Fitting a minibinder to a rhodanese domain from Ciona

A surface that mixes charged side chains, exposed backbone and greasy patches poses a chemical problem: a partner has to replace the water around the polar groups with hydrogen bonds of its own, while also matching the shape of the nonpolar parts. The target here, a rhodanese domain-containing protein from Ciona, presents such a surface, with a loop rich in glycine and basic residues lying among helices. All structures and binding changes below are a model's predictions, and none comes from experiment.

The target sequence: RESQKISVPELKLLLEKSDPLVIDVRNASEIESSGSIASKRNINIPFIDLDKELCLSNEDFKVKYGVNKPLPDGSDAIFHCMKGGRGSKAVVVAEKQGMEKARNLEGGYSLWSSQ

The starting 70-residue minibinder: NAILEAAMKKIAPEKAEAESMLYNILDGEGFKESDPEVKMFKAILLEKYGLTEEEFNAFVEHYEALLAIQ

Structure prediction before any mutation:
């Protein structure tokens, strides 16, 4: 959806002005081979685990990932994958759990790393 | 599914690489046979790993189902 996506330039600006939680839903091997977005709060939750991991308590989430869960409405949550497909599905998963403002990085890591 | 199991056995030594190639396709415009990336992926699985067409289709369908939103 238009309201649930963020462009590369918009994310660059958001990272400068605030501290969003960037959630990479790729598998670990993809990150090892291609790299990840450099940001203060970046975590990896493979897409197939996302529904389960977003259901963790904030305390368990923080123990596992080293950061607090995103805000309940998802306004600080930016999901992404390699080219955008899994990231858009990740936003739907998050929305079903009440995170109505979660966003997907358009074009994923592929577009991010090319600019 | 015996066909899927056979496909997985043939791919097993390099499963992470095959998964990465497939996820890259599925993250984009999907599985379009005219897409050079799809053609290369299919050629690798059939020729390098020895999958039959049926095994290839089962492999792709498996990952498509994993990404289906419940």

At the start, the binder's helix 2 carries Y23, N24 and D27 toward the target's C81 to R86 stretch. The binder's L66 and L67, in helix 4, meet target I48 and F47 respectively, and its tail residue I69 rests against target K89 and V92. Each step makes one or more swaps in the incumbent, the best design so far, and is judged against it.

Step 1. With E19Q and N24K, both in helix 2, computed binding goes down sharply. In the incumbent, E19 grazes target N27 and N24 lies against target K83, but the model cannot place the variant reliably. A lysine at 24 may be repelled by the target's lysine, especially as the binder also gives up a negative charge at 19, though the two effects cannot be separated. Neither swap is kept.

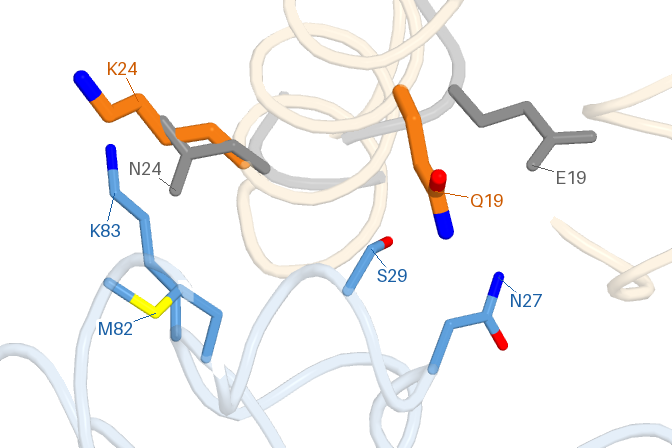
E19Q and N24K laid onto the earlier pose near target N27, S29, M82 and K83, with old side chains gray, new ones orange and target residues blue. Throughout, dashed lines are the polar contacts of just the one model drawn; the description keeps to bonds found in a majority of the models.

Step 2. A16V, earlier in helix 2, sends computed binding up. Alanine and valine both just brush target S29, so the contacts do not explain the gain. The larger side chain might fill a little space at the rim or steady the binder's own fold. The V16 design becomes the incumbent.

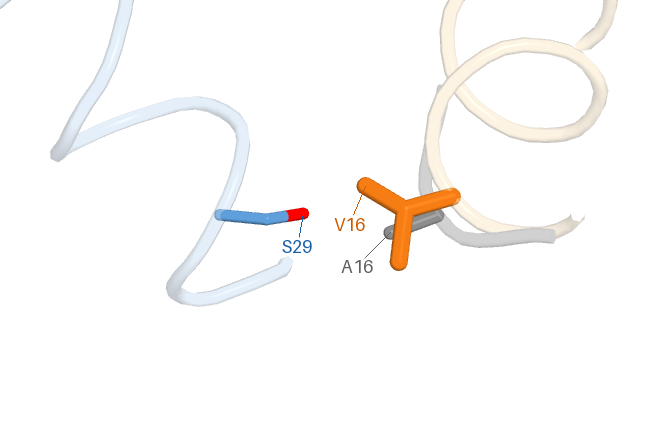
A16V beside target S29.

Step 3. Y23L and I69W together take computed binding far down. Y23 lies against target R86, whereas leucine only skims it, along with target N27 and E30. In the tail, I69 covers target K89, V92 and K96, while tryptophan finds no lasting contact, and the hydrogen bond from the binder's L67 backbone to target K89 disappears. Binder E19 gains a hydrogen bond to target N27, and binder Q70 reaches target F47 and I48, but these apparently cannot offset weakening both patches. The pair is dropped.

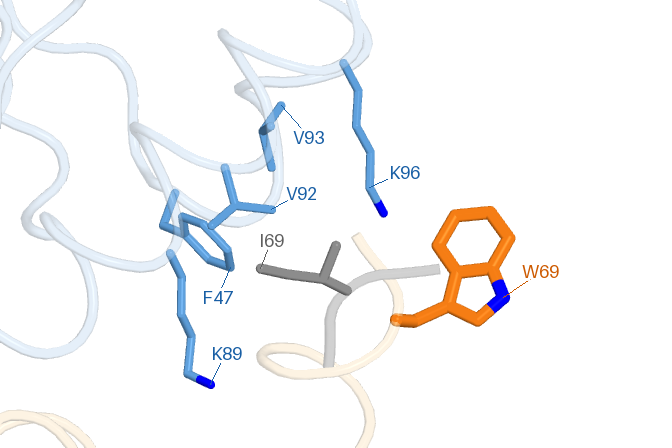
I69W with target F47, K89, V92, V93 and K96.

Step 4. Computed binding goes down with L67T in helix 4. Threonine keeps the contact with target R86 and the backbone hydrogen bond to target K89, but no longer reaches target F47. The likely cost is the loss of nonpolar cover for that ring, even though binder Y23 picks up contacts with target N27 and E30. Leucine stays.

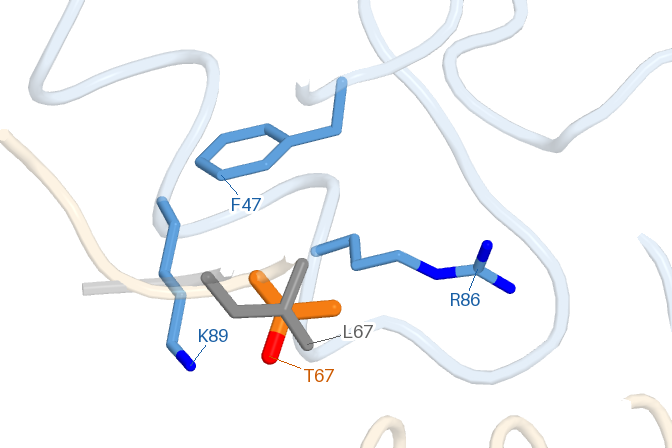
L67T among target F47, R86 and K89.

Step 5. N24S leaves computed binding about level. In the incumbent, asparagine both leans on target K83 and hydrogen-bonds to it, and the smaller serine retains just the hydrogen bond. Binder D27 also sits close to the like-charged target E30 in this variant. A small polar group seems sufficient at 24, but with no gain the incumbent stands.

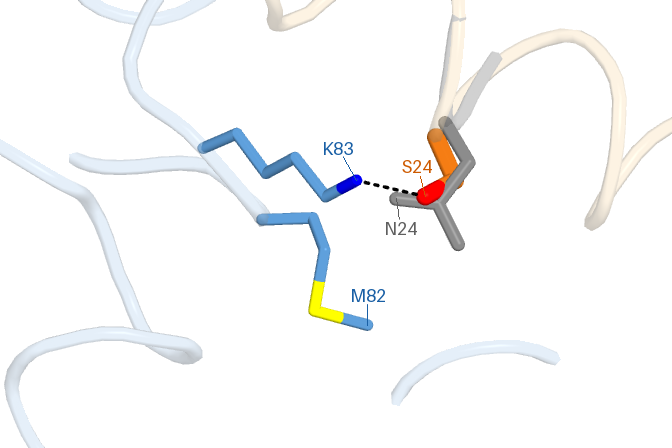
N24S next to target M82 and K83.

Step 6. The tail swap I69L brings computed binding down. Leucine still meets target K89 and V92 but loses K96, and the binder's L67 backbone no longer bonds to target K89. The two side chains have the same atoms and differ in where they branch, which suggests that shape matters here as well as greasiness. I69 is retained.

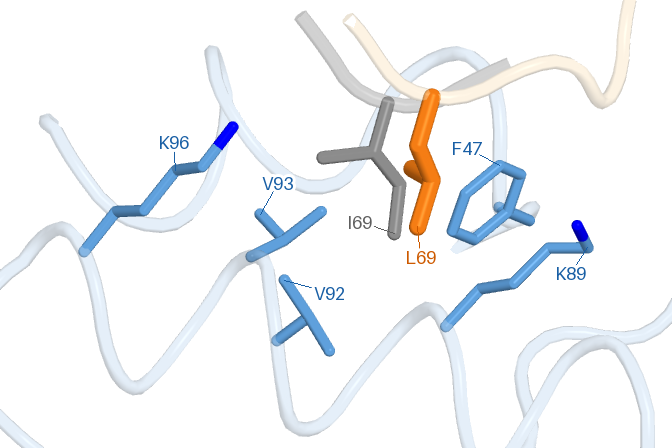
I69L with target F47, K89, V92, V93 and K96.

Step 7. For G28S, in the loop just after helix 2, computed binding goes down. Both residues make only glancing contact with target K83, so the interface offers no clear reason. Glycine can adopt backbone angles that are awkward for other residues, and the turn beside binder D27 may rely on that freedom. The swap is discarded.

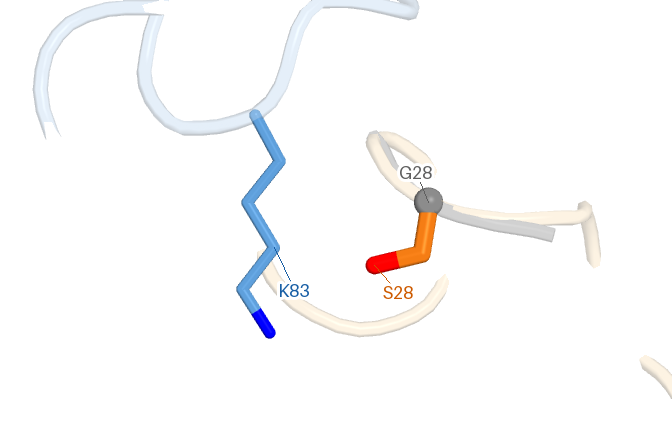
G28S near target K83.

Step 8. D27N and Q70N drive computed binding steeply down, and no trustworthy binding mode remains. In the incumbent, D27 nestles against target C81 and K83, hydrogen-bonds to the backbone of target M82, K83 and R86, and forms a salt bridge with R86. Its own backbone also bonds to that of target G85. Asparagine has a similar shape but lacks the charge, and one accepting oxygen becomes a donor group. Since Q70 only grazes target K96, D27N is the likelier cause, although this step does not isolate it. Both swaps are dropped.

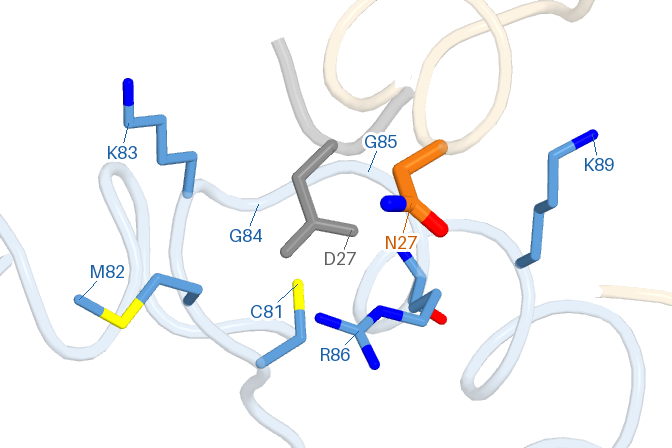
D27N with target C81 through R86 and K89.

Step 9. Combining D27G with L67Y, computed binding again goes far down, with the binder's placement uncertain. Glycine removes the whole side chain that engages the target loop, and tyrosine puts a large ring where leucine fits against target F47 and R86. Either change could be responsible, and the incumbent is unchanged.

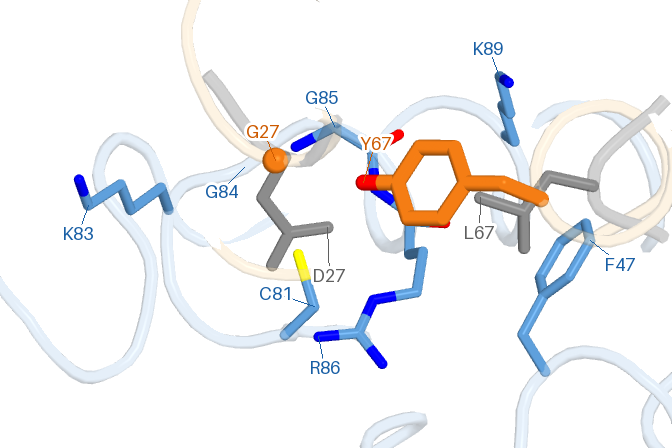
D27G and L67Y laid onto the earlier pose, with target F47, C81, K83, R86 and K89 among the residues drawn.

Step 10. E64A, in helix 4, makes computed binding go down. Neither residue holds a contact with the target, leaving the drop without a direct explanation. One possibility is that the glutamate helps through long-range attraction to this basic site. E64 stays.

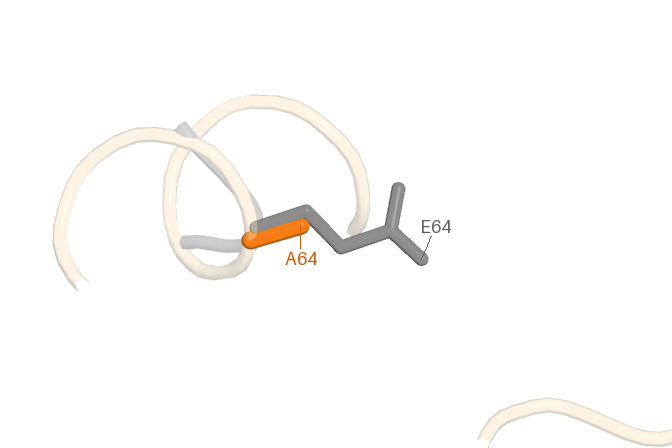
E64A, with no target residue near enough to be drawn.

Step 11. V16T and D27L push computed binding a long way down, and the model no longer settles on a bound arrangement. Threonine makes a modest change at a position that just brushes target S29. Leucine at 27, however, can neither accept hydrogen bonds from the target's backbone nor pair with target R86, so it is the stronger suspect. Neither is carried forward.

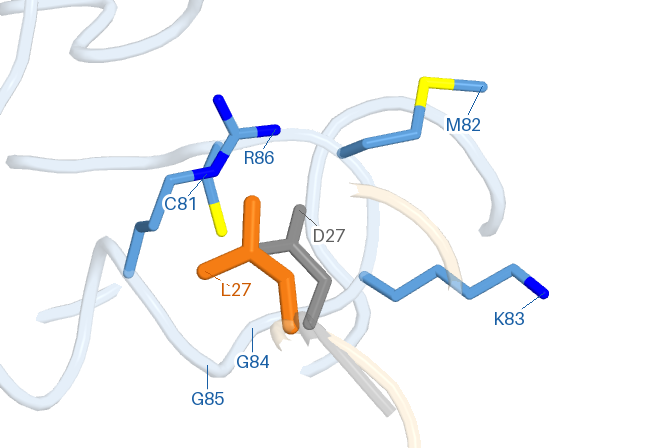
D27L laid onto the earlier pose beside target C81 through R86.

Step 12. With A68E, computed binding holds roughly steady. This tail position lies between binder L67 and I69, yet neither alanine nor glutamate makes a persistent contact with the target. The added charge appears to be tolerated, and the incumbent remains.

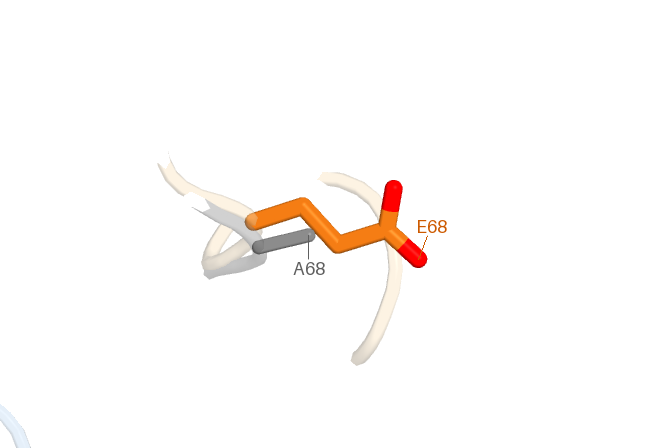
A68E, with no target residue in drawing range.

Step 13. When N24S and A68E are made together, computed binding goes up. S24 keeps the hydrogen bond to target K83, E68 still stays clear of the target, and binder Y23 gains contact with target E30. Each swap was about neutral alone, so the gain belongs to the pair, perhaps as small effects adding up. The contacts do not reveal how. Both swaps join V16 in the new incumbent.

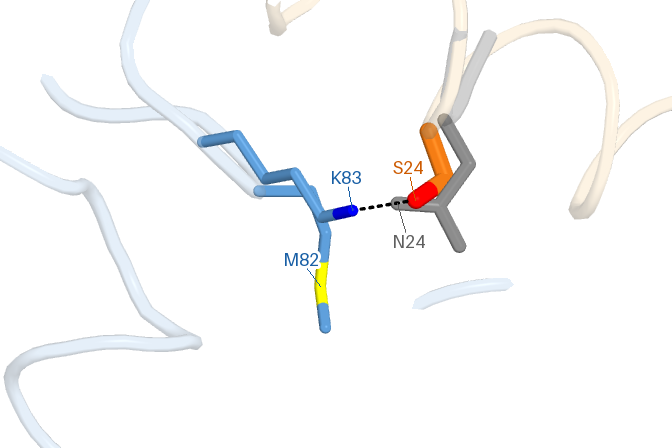
N24S beside target M82 and K83.

Step 14. Y23W with S24E sends computed binding sharply down. E24 trades serine's hydrogen bond for a salt bridge with target K83 and also touches target M82. W23 keeps target R86 but loses E30. Further away, binder I69 leaves target K89 and V92, and the L67 backbone loses its bond to K89. Larger side chains on helix 2 may shift the whole binder, so an attractive new salt bridge can come with a net loss. The incumbent stands.

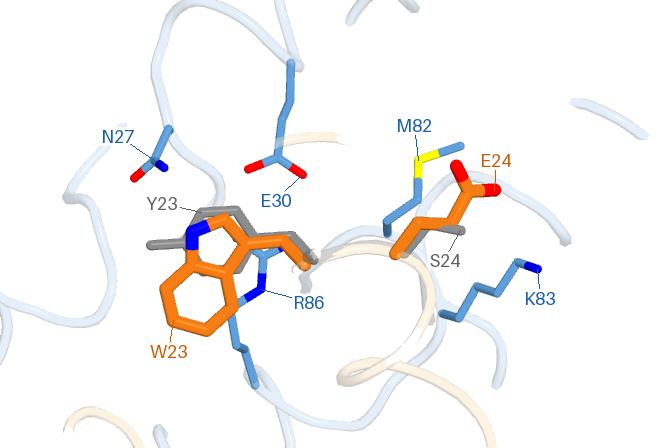
Y23W and S24E with target N27, E30, M82, K83 and R86.

Step 15. Computed binding goes well down for Y23L plus K32E, a large loss. Leucine meets target R86 but lacks tyrosine's reach to target E30, while loop position 32 stays off the target with either residue. Binder I69 loses target V92 and V93, and the L67 backbone bond to target K89 goes too. As in step 3, Y23L accompanies a loosened tail, which points toward position 23 without proving it responsible. Both swaps are set aside.

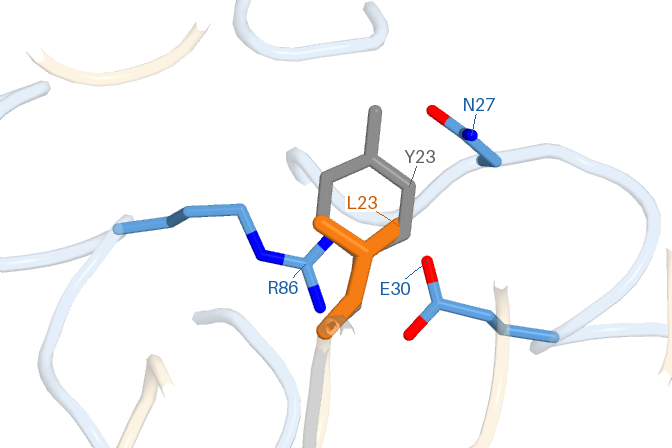
Y23L near target N27, E30 and R86.

Step 16. L67F on its own takes computed binding far down, and the binder can no longer be positioned with confidence. A ring beside target F47 might look promising, but it has to fit where leucine lies against both F47 and R86. Together with step 4, this suggests a space that threonine underfills and phenylalanine crowds. L67 is kept.

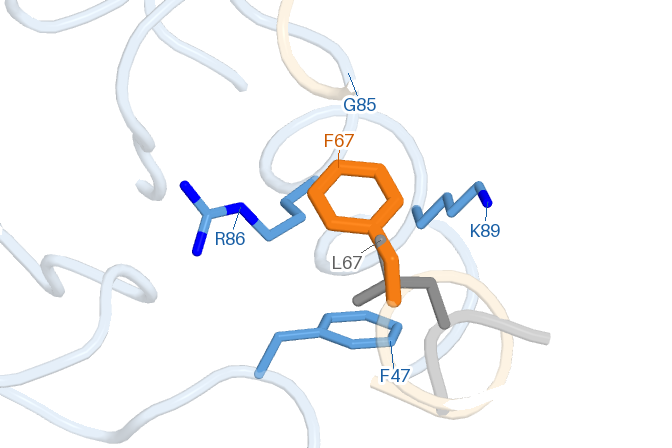
L67F laid onto the earlier pose among target F47, G85, R86 and K89.

Step 17. After Y23E and D27E, computed binding goes steeply down, with no dependable model of the complex. Glutamate at 27 preserves the charge, but its extra carbon could put the carboxylate out of register with the target's backbone. Glutamate at 23 removes the ring lying on target R86 and brings a negative charge toward target E30. Their shares of the loss are unknown, and neither is adopted.

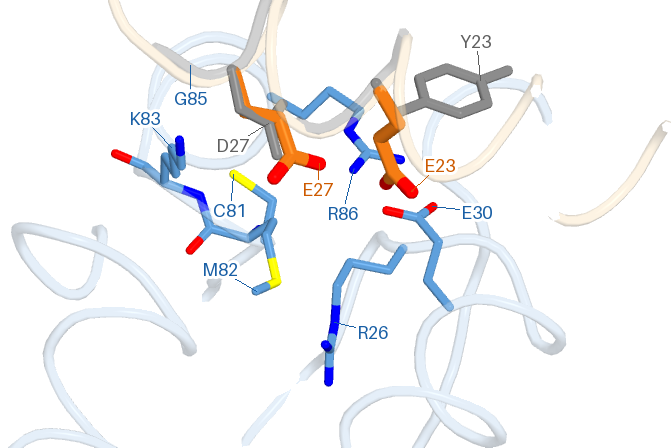
D27E and Y23E laid onto the earlier pose, with target R26, E30, C81, K83 and R86 among the residues drawn.

Step 18. G28Y and L67M move computed binding far down and leave the docking unresolved. Tyrosine adds bulk to a turn that only skims target K83 and where even serine was unfavorable. Methionine replaces the branched leucine against target F47 and R86 with a longer, more flexible chain. Either may contribute, and the incumbent stays.

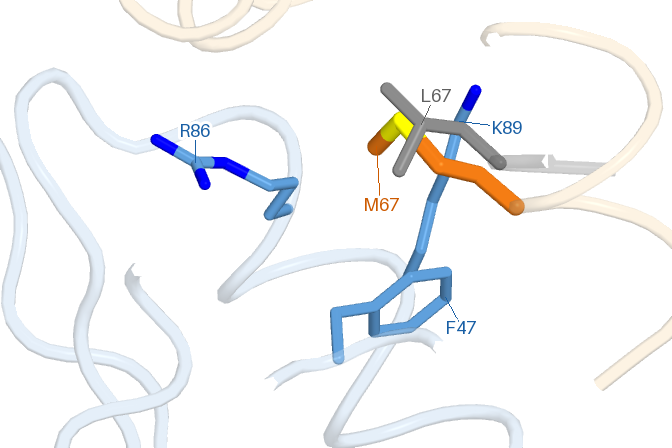
L67M with target F47, R86 and K89.

The best design is the one from step 13, carrying A16V, N24S and A68E. Its computed binding is far above that of the start, and its interface is predicted with confidence. That interface also includes a salt bridge from binder E37 to target K83 and a hydrogen bond from the binder's Q70 backbone to target K96.

The final sequence: NAILEAAMKKIAPEKVEAESMLYSILDGEGFKESDPEVKMFKAILLEKYGLTEEEFNAFVEHYEALLEIQ

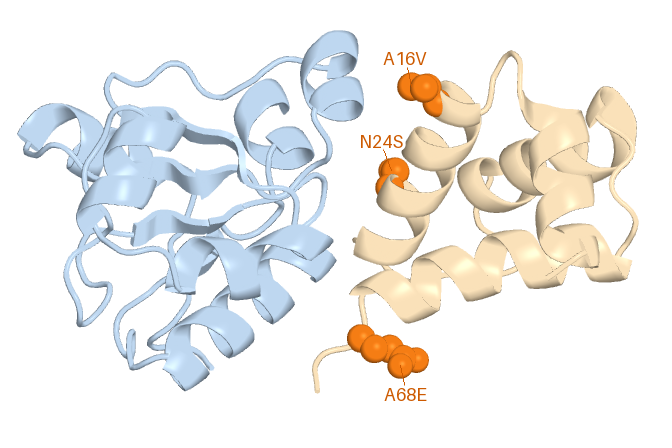
The whole final complex, with the target pale blue, the binder pale orange and the side chains that differ from the start as orange spheres.

For this target, the predictions favor an aspartate at binder position 27, where a short, negatively charged side chain can bond to the backbone of the target's M82, K83 and R86 and pair with the R86 side chain. Every variant without it loses a reliable placement, although each also carries another swap. Around it they favor tyrosine at 23, spanning target E30 and R86, a small polar residue at 24 for target K83, and glycine at 28. The evidence for tyrosine likewise comes from paired swaps.

On the nonpolar patch, they favor leucine at binder position 67 against target F47, and isoleucine at 69 across target K89, V92, V93 and K96. Outside these main contacts, they prefer valine at 16, glutamate at 64, and glutamate at 68 in combination with serine at 24, for reasons the contacts leave open. The changes to avoid are shrinking 67 or making it aromatic, reshaping 69, giving 28 a side chain and, less certainly, putting long charged residues at 24 or gaining a contact on helix 2 at the expense of the tail's hold on the target.